# Side-chain requirements for a minibinder against a YchJ-like domain

The target is a YchJ-like middle NTF2-like domain-containing protein from Pseudomonadota, and the sequence used here may represent a single domain. Its site is built mainly from strands and adjoining loops, and presents aromatic, aliphatic and charged side chains.

Target sequence: MSLAHCCGPLHGGEAAPDAERLMRSRYSAFVLGNVPYLLATWHRSQRPAELTLEAGAKWLGLDIRQHRVTGADTAEVEFVARFRVGGKAVRQHERSRFVRDDGRWFYVDGDVL

The starting design is a helical minibinder of 71 residues: QRERRIRRDLRIINRLLREVRDPRIRRLLEQGREYLESGFLAGFEIFRAMHPRLQNAMARGSRRLDEEEAQ

Computed backbone of the complex, before any changes:
């Protein structure tokens, strides 16, 4: 699934149907430099006051290892994300936490594995 | 310059690792240190942007270091 097909409607304001789709849309937003989307989808409890992204990251891939519903309005997603920036590849293996608030999913925080 | 930024951020991280006890924050600091020790500043900057707790810890450490140097 291409980034445009997976994530364009969500970047345009549609609510993600679950935490996995929100997580995919947020990683594509990091690649595209879509700062407003990243801030809007961060749960207020952990939202940074400011966010500056360096241009030039290239999406190399995202591997969802596990999507776990942990409660009625809570979920976790374990993934490996890969980017290229400054000529070097970045590999991040993480488990991120998500909550649904007022019918919309938000990213809270994550742990490095 | 890039090397100067790397050295400063490593100083901050190493000082924070002497104080911070929260294992989740420690793991973020250790991963950030790994990027910086390899000379990969751009990787560190993306990683920091993705992790508010790391951003906040680095900002606190940076302010403390600035205050010490101003004395």
């Amino acid at each position: 699934m291409s980034l445009a097909h997976c994530c364009g409607p969500l970047h345009g304001g549609e609510a993600a149907p679950d935490a996995e789709r929100l997580m995919r849309s947020r990683y594509s937003a990091f690649v595209l430099g879509n700062v407003p989307y990243l801030l809007a989808t961060w749960h207020r409890s952990q939202r940074p006051a400011e966010l500056t992204l360096e241009a030039g990251a290239k999406w190399l891939g995202l591997d969802i290892r596990q999507h776990r519903v942990t409660g009625a309005d809570t979920a976790e997603v374990e993934f490996v994300a890969r980017f290229r920036v400054g000529g070097k590849a970045v590999r991040q293996h993480e488990r991120s936490r998500f909550v649904r608030d007022d019918g919309r999913w938000f990213y809270v925080d994550g742990d490095v594995l | 310059q890039r090397e100067r930024r790397i050295r400063r951020d490593l100083r901050i991280i190493n000082r924070l690792l002497r104080e911070v006890r929260d294992p989740r924050i420690r793991r973020l600091l250790e991963q950030g240190r790994e990027y910086l020790e390899s000379g990969f500043l751009a990787g560190f900057e993306i990683f920091r942007a993705m992790h508010p707790r790391l951003q906040n810890a680095m900002a606190r450490g940076s302010r403390r270091l600035d205050e010490e140097e101003a004395q």

All structures and binding effects described here are computational predictions, not measurements. Each trial modifies the running best, initially the starting design, and is judged against it.

## Trial 1: I46V

What I46V does, in essence, is leave predicted binding as it was. In helix 3, binder I46 rests against target V85, while the shorter valine also meets target E54, W59 and F83. These additional neighbours bring no clear advantage, and isoleucine stays.

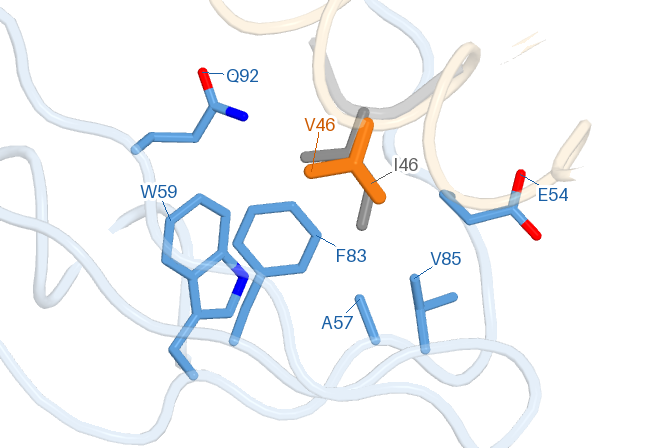
I46V, with the old side chain in gray, the new one in orange, and target residues including E54, W59, F83 and V85 in blue. Throughout, dashed lines are the polar contacts of just the one model drawn; only those that persist from model to model count as bonds in the text.

## Trial 2: P52F

The effect of P52F on predicted binding is severely detrimental. Binder P52 begins helix 4 and lies against target W42. The variant cannot be placed reliably on the target, perhaps because phenylalanine is too bulky or lacks the backbone constraint of proline. P52 is retained.

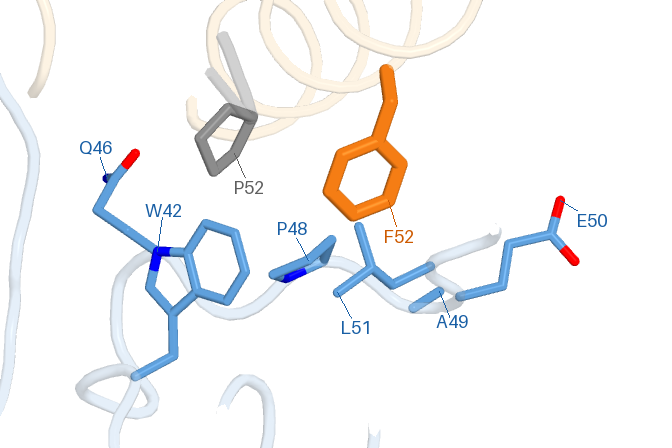
P52F laid onto the earlier design's pose, with target W42, Q46 and P48.

## Trial 3: I46A

The computed affinity conferred by I46A roughly equals that of the running best. The binder shifts, and alanine meets target F30 instead of V85. Binder helix 2 gains contacts with target R91, V112 and L113, while binder F40 leaves target K88 and V90 and binder R24 loses its packing against target D111. Gains and losses may cancel, and the substitution is not kept.

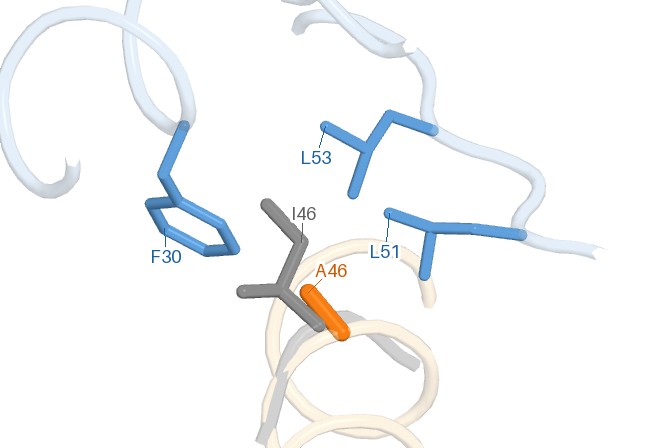
I46A with the old binder laid onto the new pose, beside target F30, L51 and L53.

## Trial 4: P52N and R53S

For binding to the target, P52N with R53S is predicted to be very harmful. The pair removes both the proline against target W42 and the arginine that forms salt bridges with target D109 and D111. No dependable bound arrangement emerges, and this trial cannot separate the two effects. Neither substitution is kept.

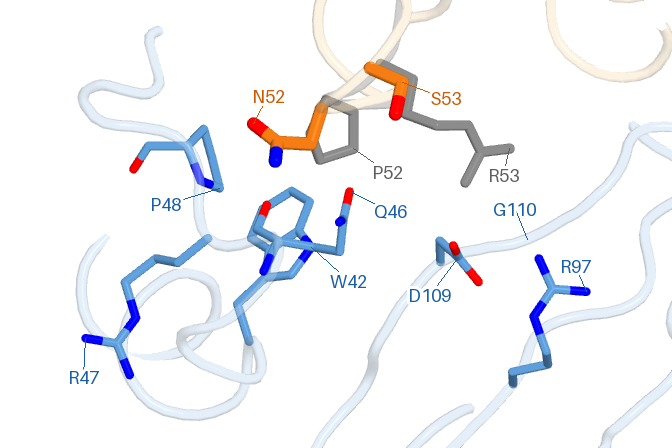
P52N and R53S laid onto the earlier design's pose, with target W42, Q46, R97 and D109.

## Trial 5: R24S and F40D

With R24S and F40D, the binder is expected to bind far less tightly. Binder R24 in helix 2 pairs with target D111, and binder F40, in a loop, covers target V85, K88 and V90. The variant's placement is uncertain. Losing the salt bridge or putting a carboxylate beside the valines could each be costly, and both changes are discarded.

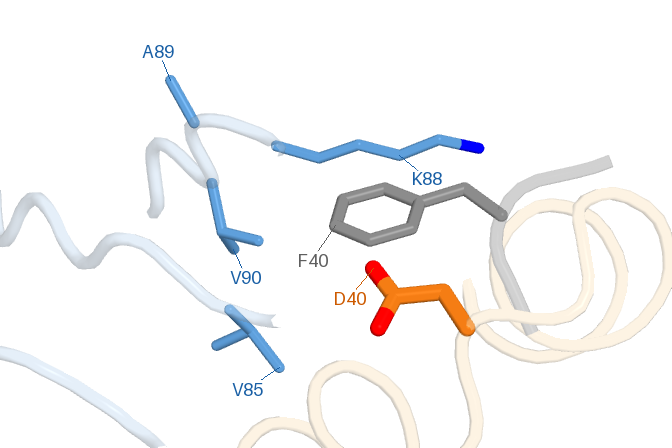
F40D beside target V85, K88 and V90.

## Trial 6: R27E and M50R

What R27E and M50R do together is reduce predicted binding. Binder R27 lies against target V112 and binder M50 against target F30, but the new side chains cannot be located with confidence. Charge in an aromatic environment is a plausible penalty at position 50, although the charge reversal at 27 may also contribute. The pair is dropped.

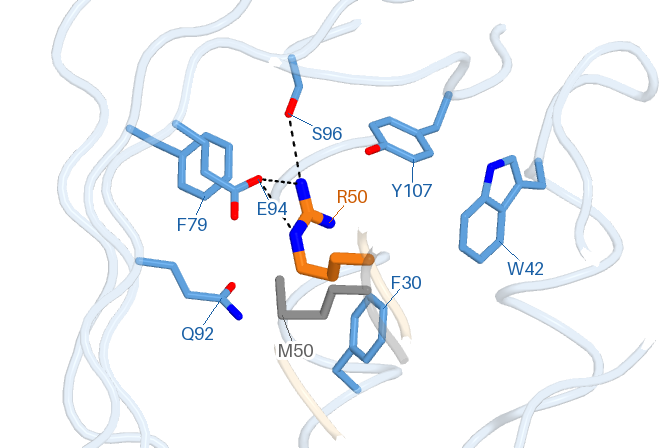
M50R among target F30, W42, F79 and Y107.

## Trial 7: A42L

The effect of A42L on modelled binding is strongly detrimental. In helix 3, the methyl group of binder A42 sits against target V85, and with leucine no convincing complex forms. Since both residues are nonpolar, lack of room is the likely explanation. The starting design remains the running best.

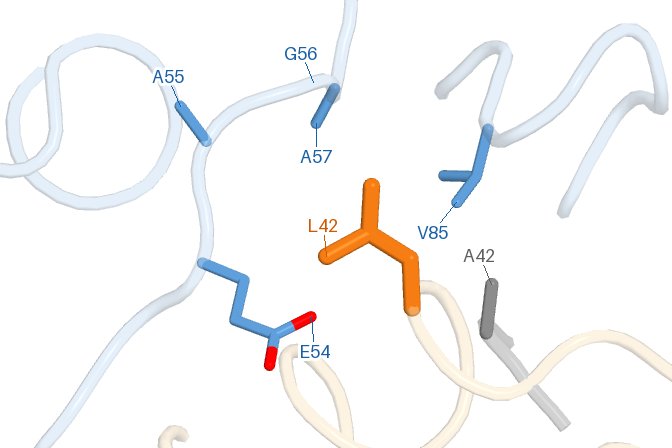
A42L near target E54, A57 and V85.

## Trial 8: E45R

The predicted affinity conferred by E45R exceeds that of the running best. Binder E45 in helix 3 holds a negative charge close to target E54. Arginine instead lies along that glutamate and forms a salt bridge with it, so the gain probably comes from exchanging repulsion for attraction. E45R is carried forward.

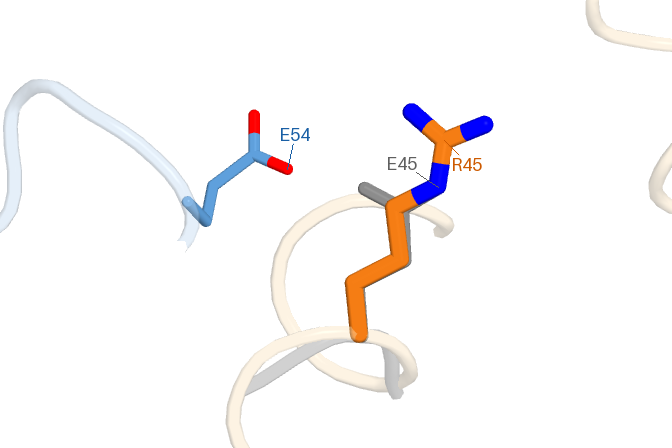
E45R beside target E54.

## Trial 9: Q55I

For binding to the target, Q55I is predicted to be beneficial. Binder Q55 in helix 4 hydrogen-bonds to the backbone of target E50, whereas isoleucine settles against target P48. Binder I46, M50 and H51 also gain packing with target F83, F79 and E94, respectively. A nonpolar fit against the proline ring appears to outweigh the lost hydrogen bond, and Q55I joins the running best.

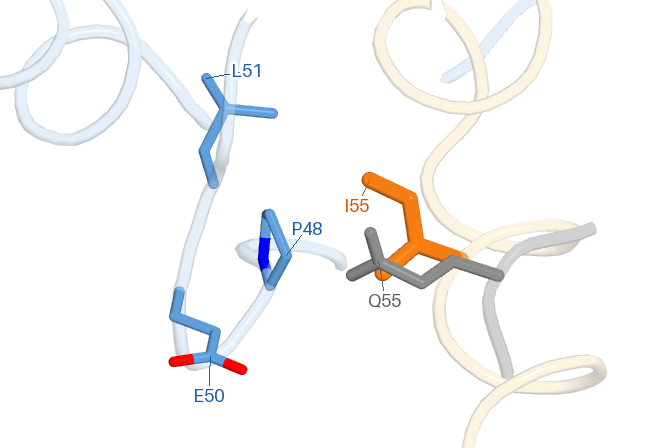
Q55I with target P48, E50 and L51.

## Trial 10: R53Q

With R53Q, the binder is expected to bind about as tightly as before. The salt bridge from binder R53 to target D109 disappears, and glutamine only grazes target Q46 and D109. The bridge may contribute little, as is common where water competes for charged groups. The running best is unchanged.

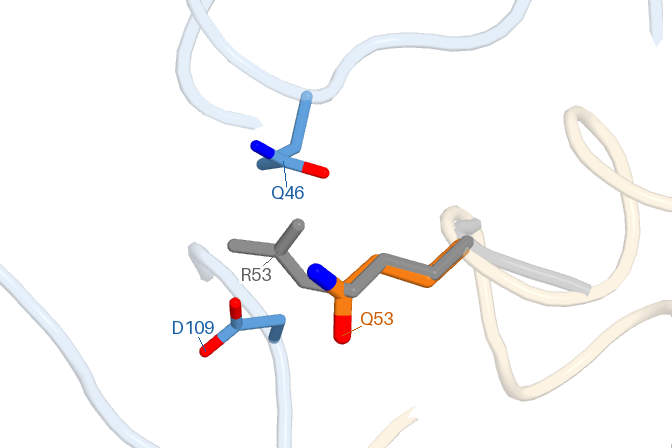
R53Q near target Q46 and D109.

## Trial 11: F47L

F47L essentially leaves predicted binding as it was. Binder F47 in helix 3 presses against target Q92 and V112, which leucine scarcely reaches. Binder L28 gains contact with target V112, possibly compensating for the missing ring. Phenylalanine is retained.

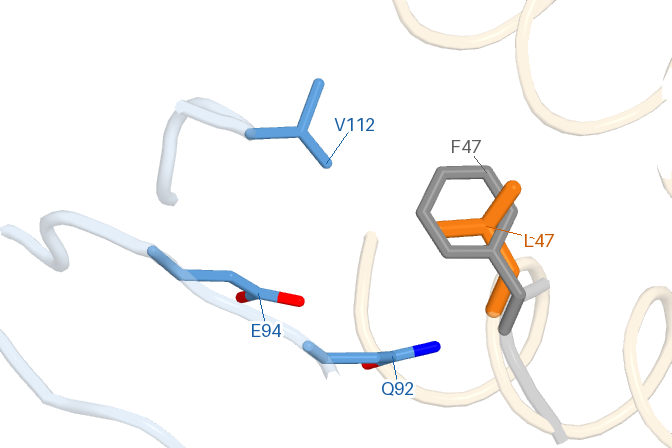
F47L with target Q92, E94 and V112.

## Trial 12: R53G

The effect of R53G on computed binding is neutral. Glycine gives up the salt bridge to target D109 and makes no lasting contact of its own. Together with R53Q, this suggests that the arginine is dispensable and that P52N is the likelier source of the loss in trial 4. R53 nevertheless stays.

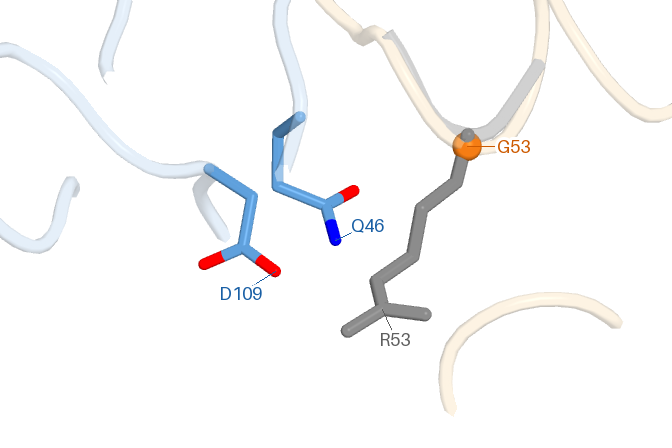
R53G near target Q46 and D109.

## Trial 13: Q31Y and S38N

The modelled affinity conferred by Q31Y and S38N exceeds that of the running best. In helix 2, binder Q31 only brushes target V112, whereas tyrosine lies firmly against it. Binder residue 38 has marginal contact with target K88 both before and after, and binder R53 gains contact with target Q46. The contacts point towards the tyrosine, but this trial does not isolate it. Both substitutions are carried forward.

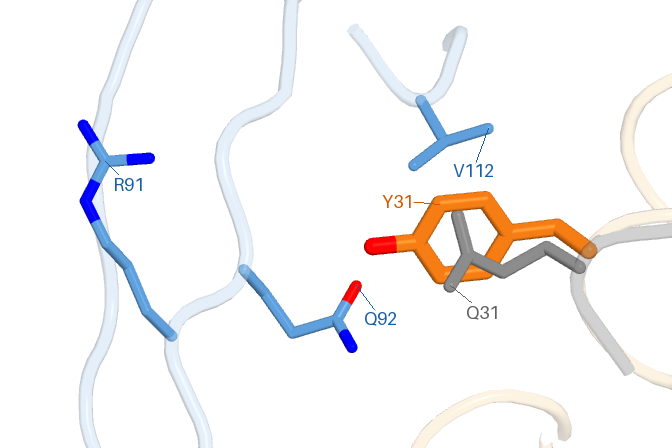
Q31Y with target R91, Q92 and V112.

## Trial 14: H51M

For binding to the target, H51M is predicted to be highly damaging. Binder H51, in the loop between helices 3 and 4, rests on target E94 and hydrogen-bonds to it. Methionine cannot donate that bond, which may explain why the variant has no well-defined position on the target. Histidine is kept.

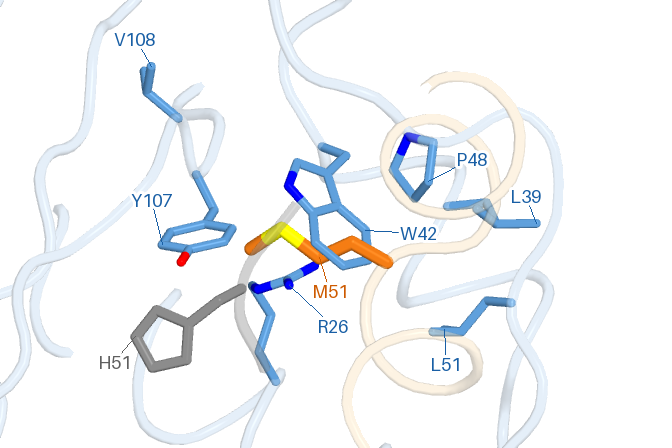
H51M laid onto the earlier design's pose, with target W42, L51 and Y107.

## Trial 15: Y31Q

With Y31Q, the binder is expected to bind less tightly. Glutamine again hardly reaches target V112, and binder R53 loses contact with target Q46, although binder R24 gains packing with target D111. Because binder N38 remains, this reversal isolates a contribution from the tyrosine, probably through its broad ring covering the valine. Y31 stays.

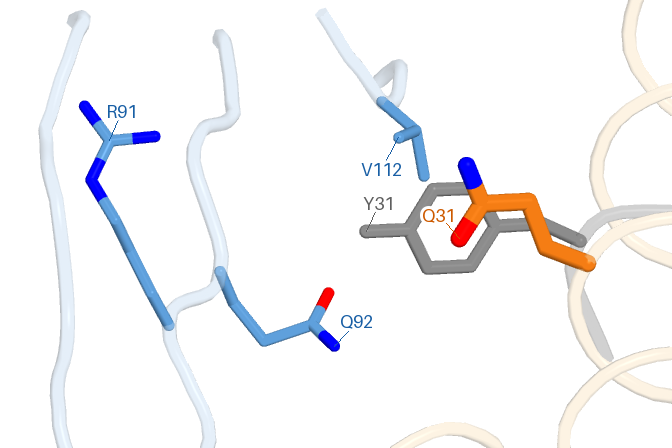
Y31Q with target R91, Q92 and V112.

## Trial 16: A42H and A49I

What A42H and A49I do together is sharply reduce predicted binding. Histidine keeps the contacts of binder A42 with target E54 and V85 and adds a hydrogen bond to the glutamate. Isoleucine engages target F30, L51 and L53, which binder A49 only skims. However, target Q92 loses its hydrogen bond with binder Y35 and its packing with binder M50. The added bulk may disturb the seating of helix 3, though neither substitution can be blamed individually. Both are discarded.

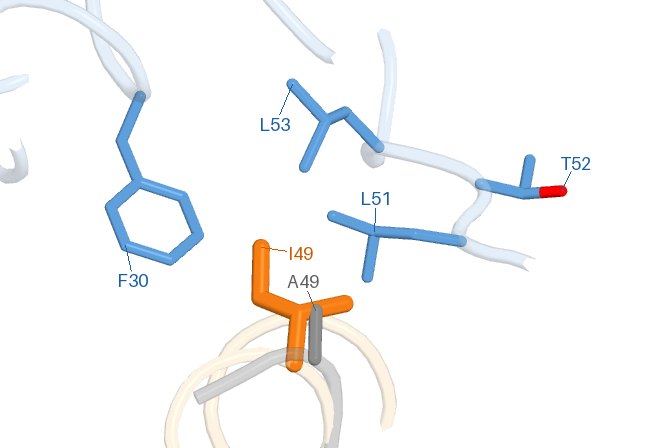
A49I among target F30, L51, T52 and L53.

## Trial 17: I55M

The effect of I55M on predicted binding is detrimental. Both side chains lie against target P48, so the contacts do not explain the difference. The branched, less flexible isoleucine may simply fit better, and it is retained.

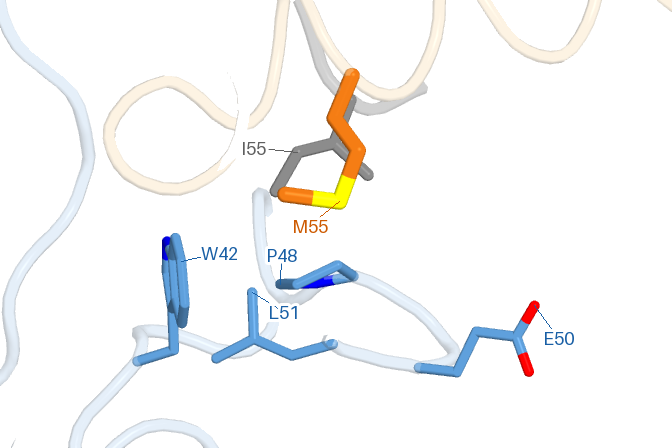
I55M with target W42, P48 and L51.

## Trial 18: I46V

The computed affinity conferred by I46V exceeds that of the running best. Valine keeps the same target neighbours as isoleucine: E54, W59, F83 and V85. Elsewhere, binder M50 exchanges target F30 for W59, binder R53 gains packing with target D109, and binder N56 hydrogen-bonds to the backbone of target Q46. The same substitution is neutral in trial 1, which suggests that its value depends on the intervening changes. I46V is carried forward.

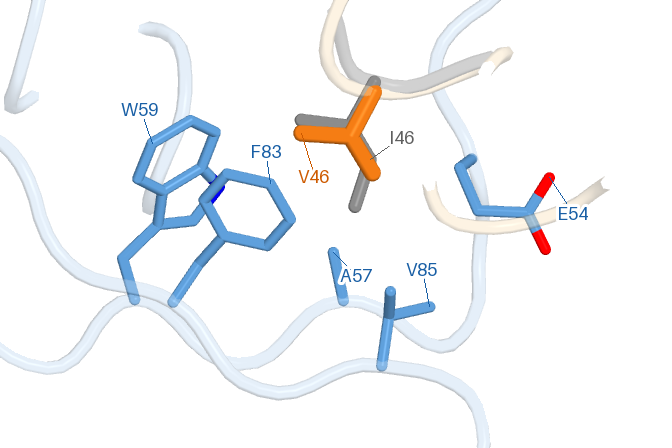
I46V among target E54, W59, F83 and V85.

## The final design and the preferences of the site

The best design overall combines Q31Y, S38N, E45R, I46V and Q55I, and is predicted to bind far better than the starting design.

Final sequence: QRERRIRRDLRIINRLLREVRDPRIRRLLEYGREYLENGFLAGFRVFRAMHPRLINAMARGSRRLDEEEAQ

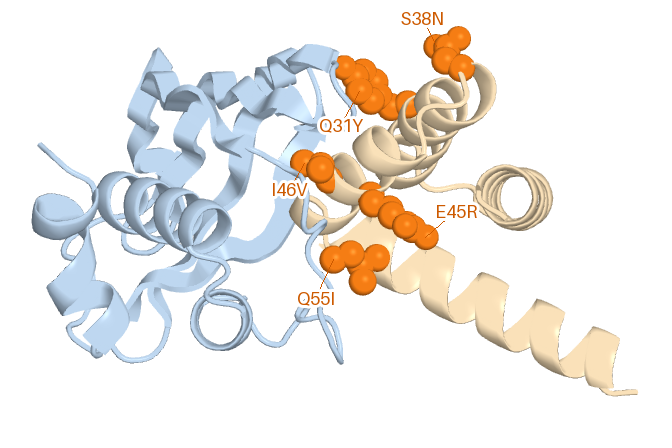
The whole final complex, with the target in pale blue, the binder in pale orange, and side chains that differ from the start as orange spheres.

The predictions favor a largely nonpolar interface with closely matched side-chain sizes. Binder F40, a small A42 and a compact V46 gather around target V85, while binder M50 reaches target W59, F79 and Q92. On helix 2, tyrosine suits position 31 against target V112, and binder Y35 hydrogen-bonds to target Q92. On helix 4, proline at 52 and isoleucine at 55 suit the target loop bearing W42 and P48.

Among polar residues, the predictions favor histidine at binder position 51 to hydrogen-bond with target E94, and arginine over glutamate at 45, beside target E54. Binder position 53 is permissive, 47 tolerates leucine, and no independent benefit is established for binder N38.

The predictions argue against enlarging binder A42, replacing binder H51 or P52, or using methionine at 55. Aspartate at 40, arginine at 50 and added bulk at 49 also warrant caution, although each is tested only alongside another substitution.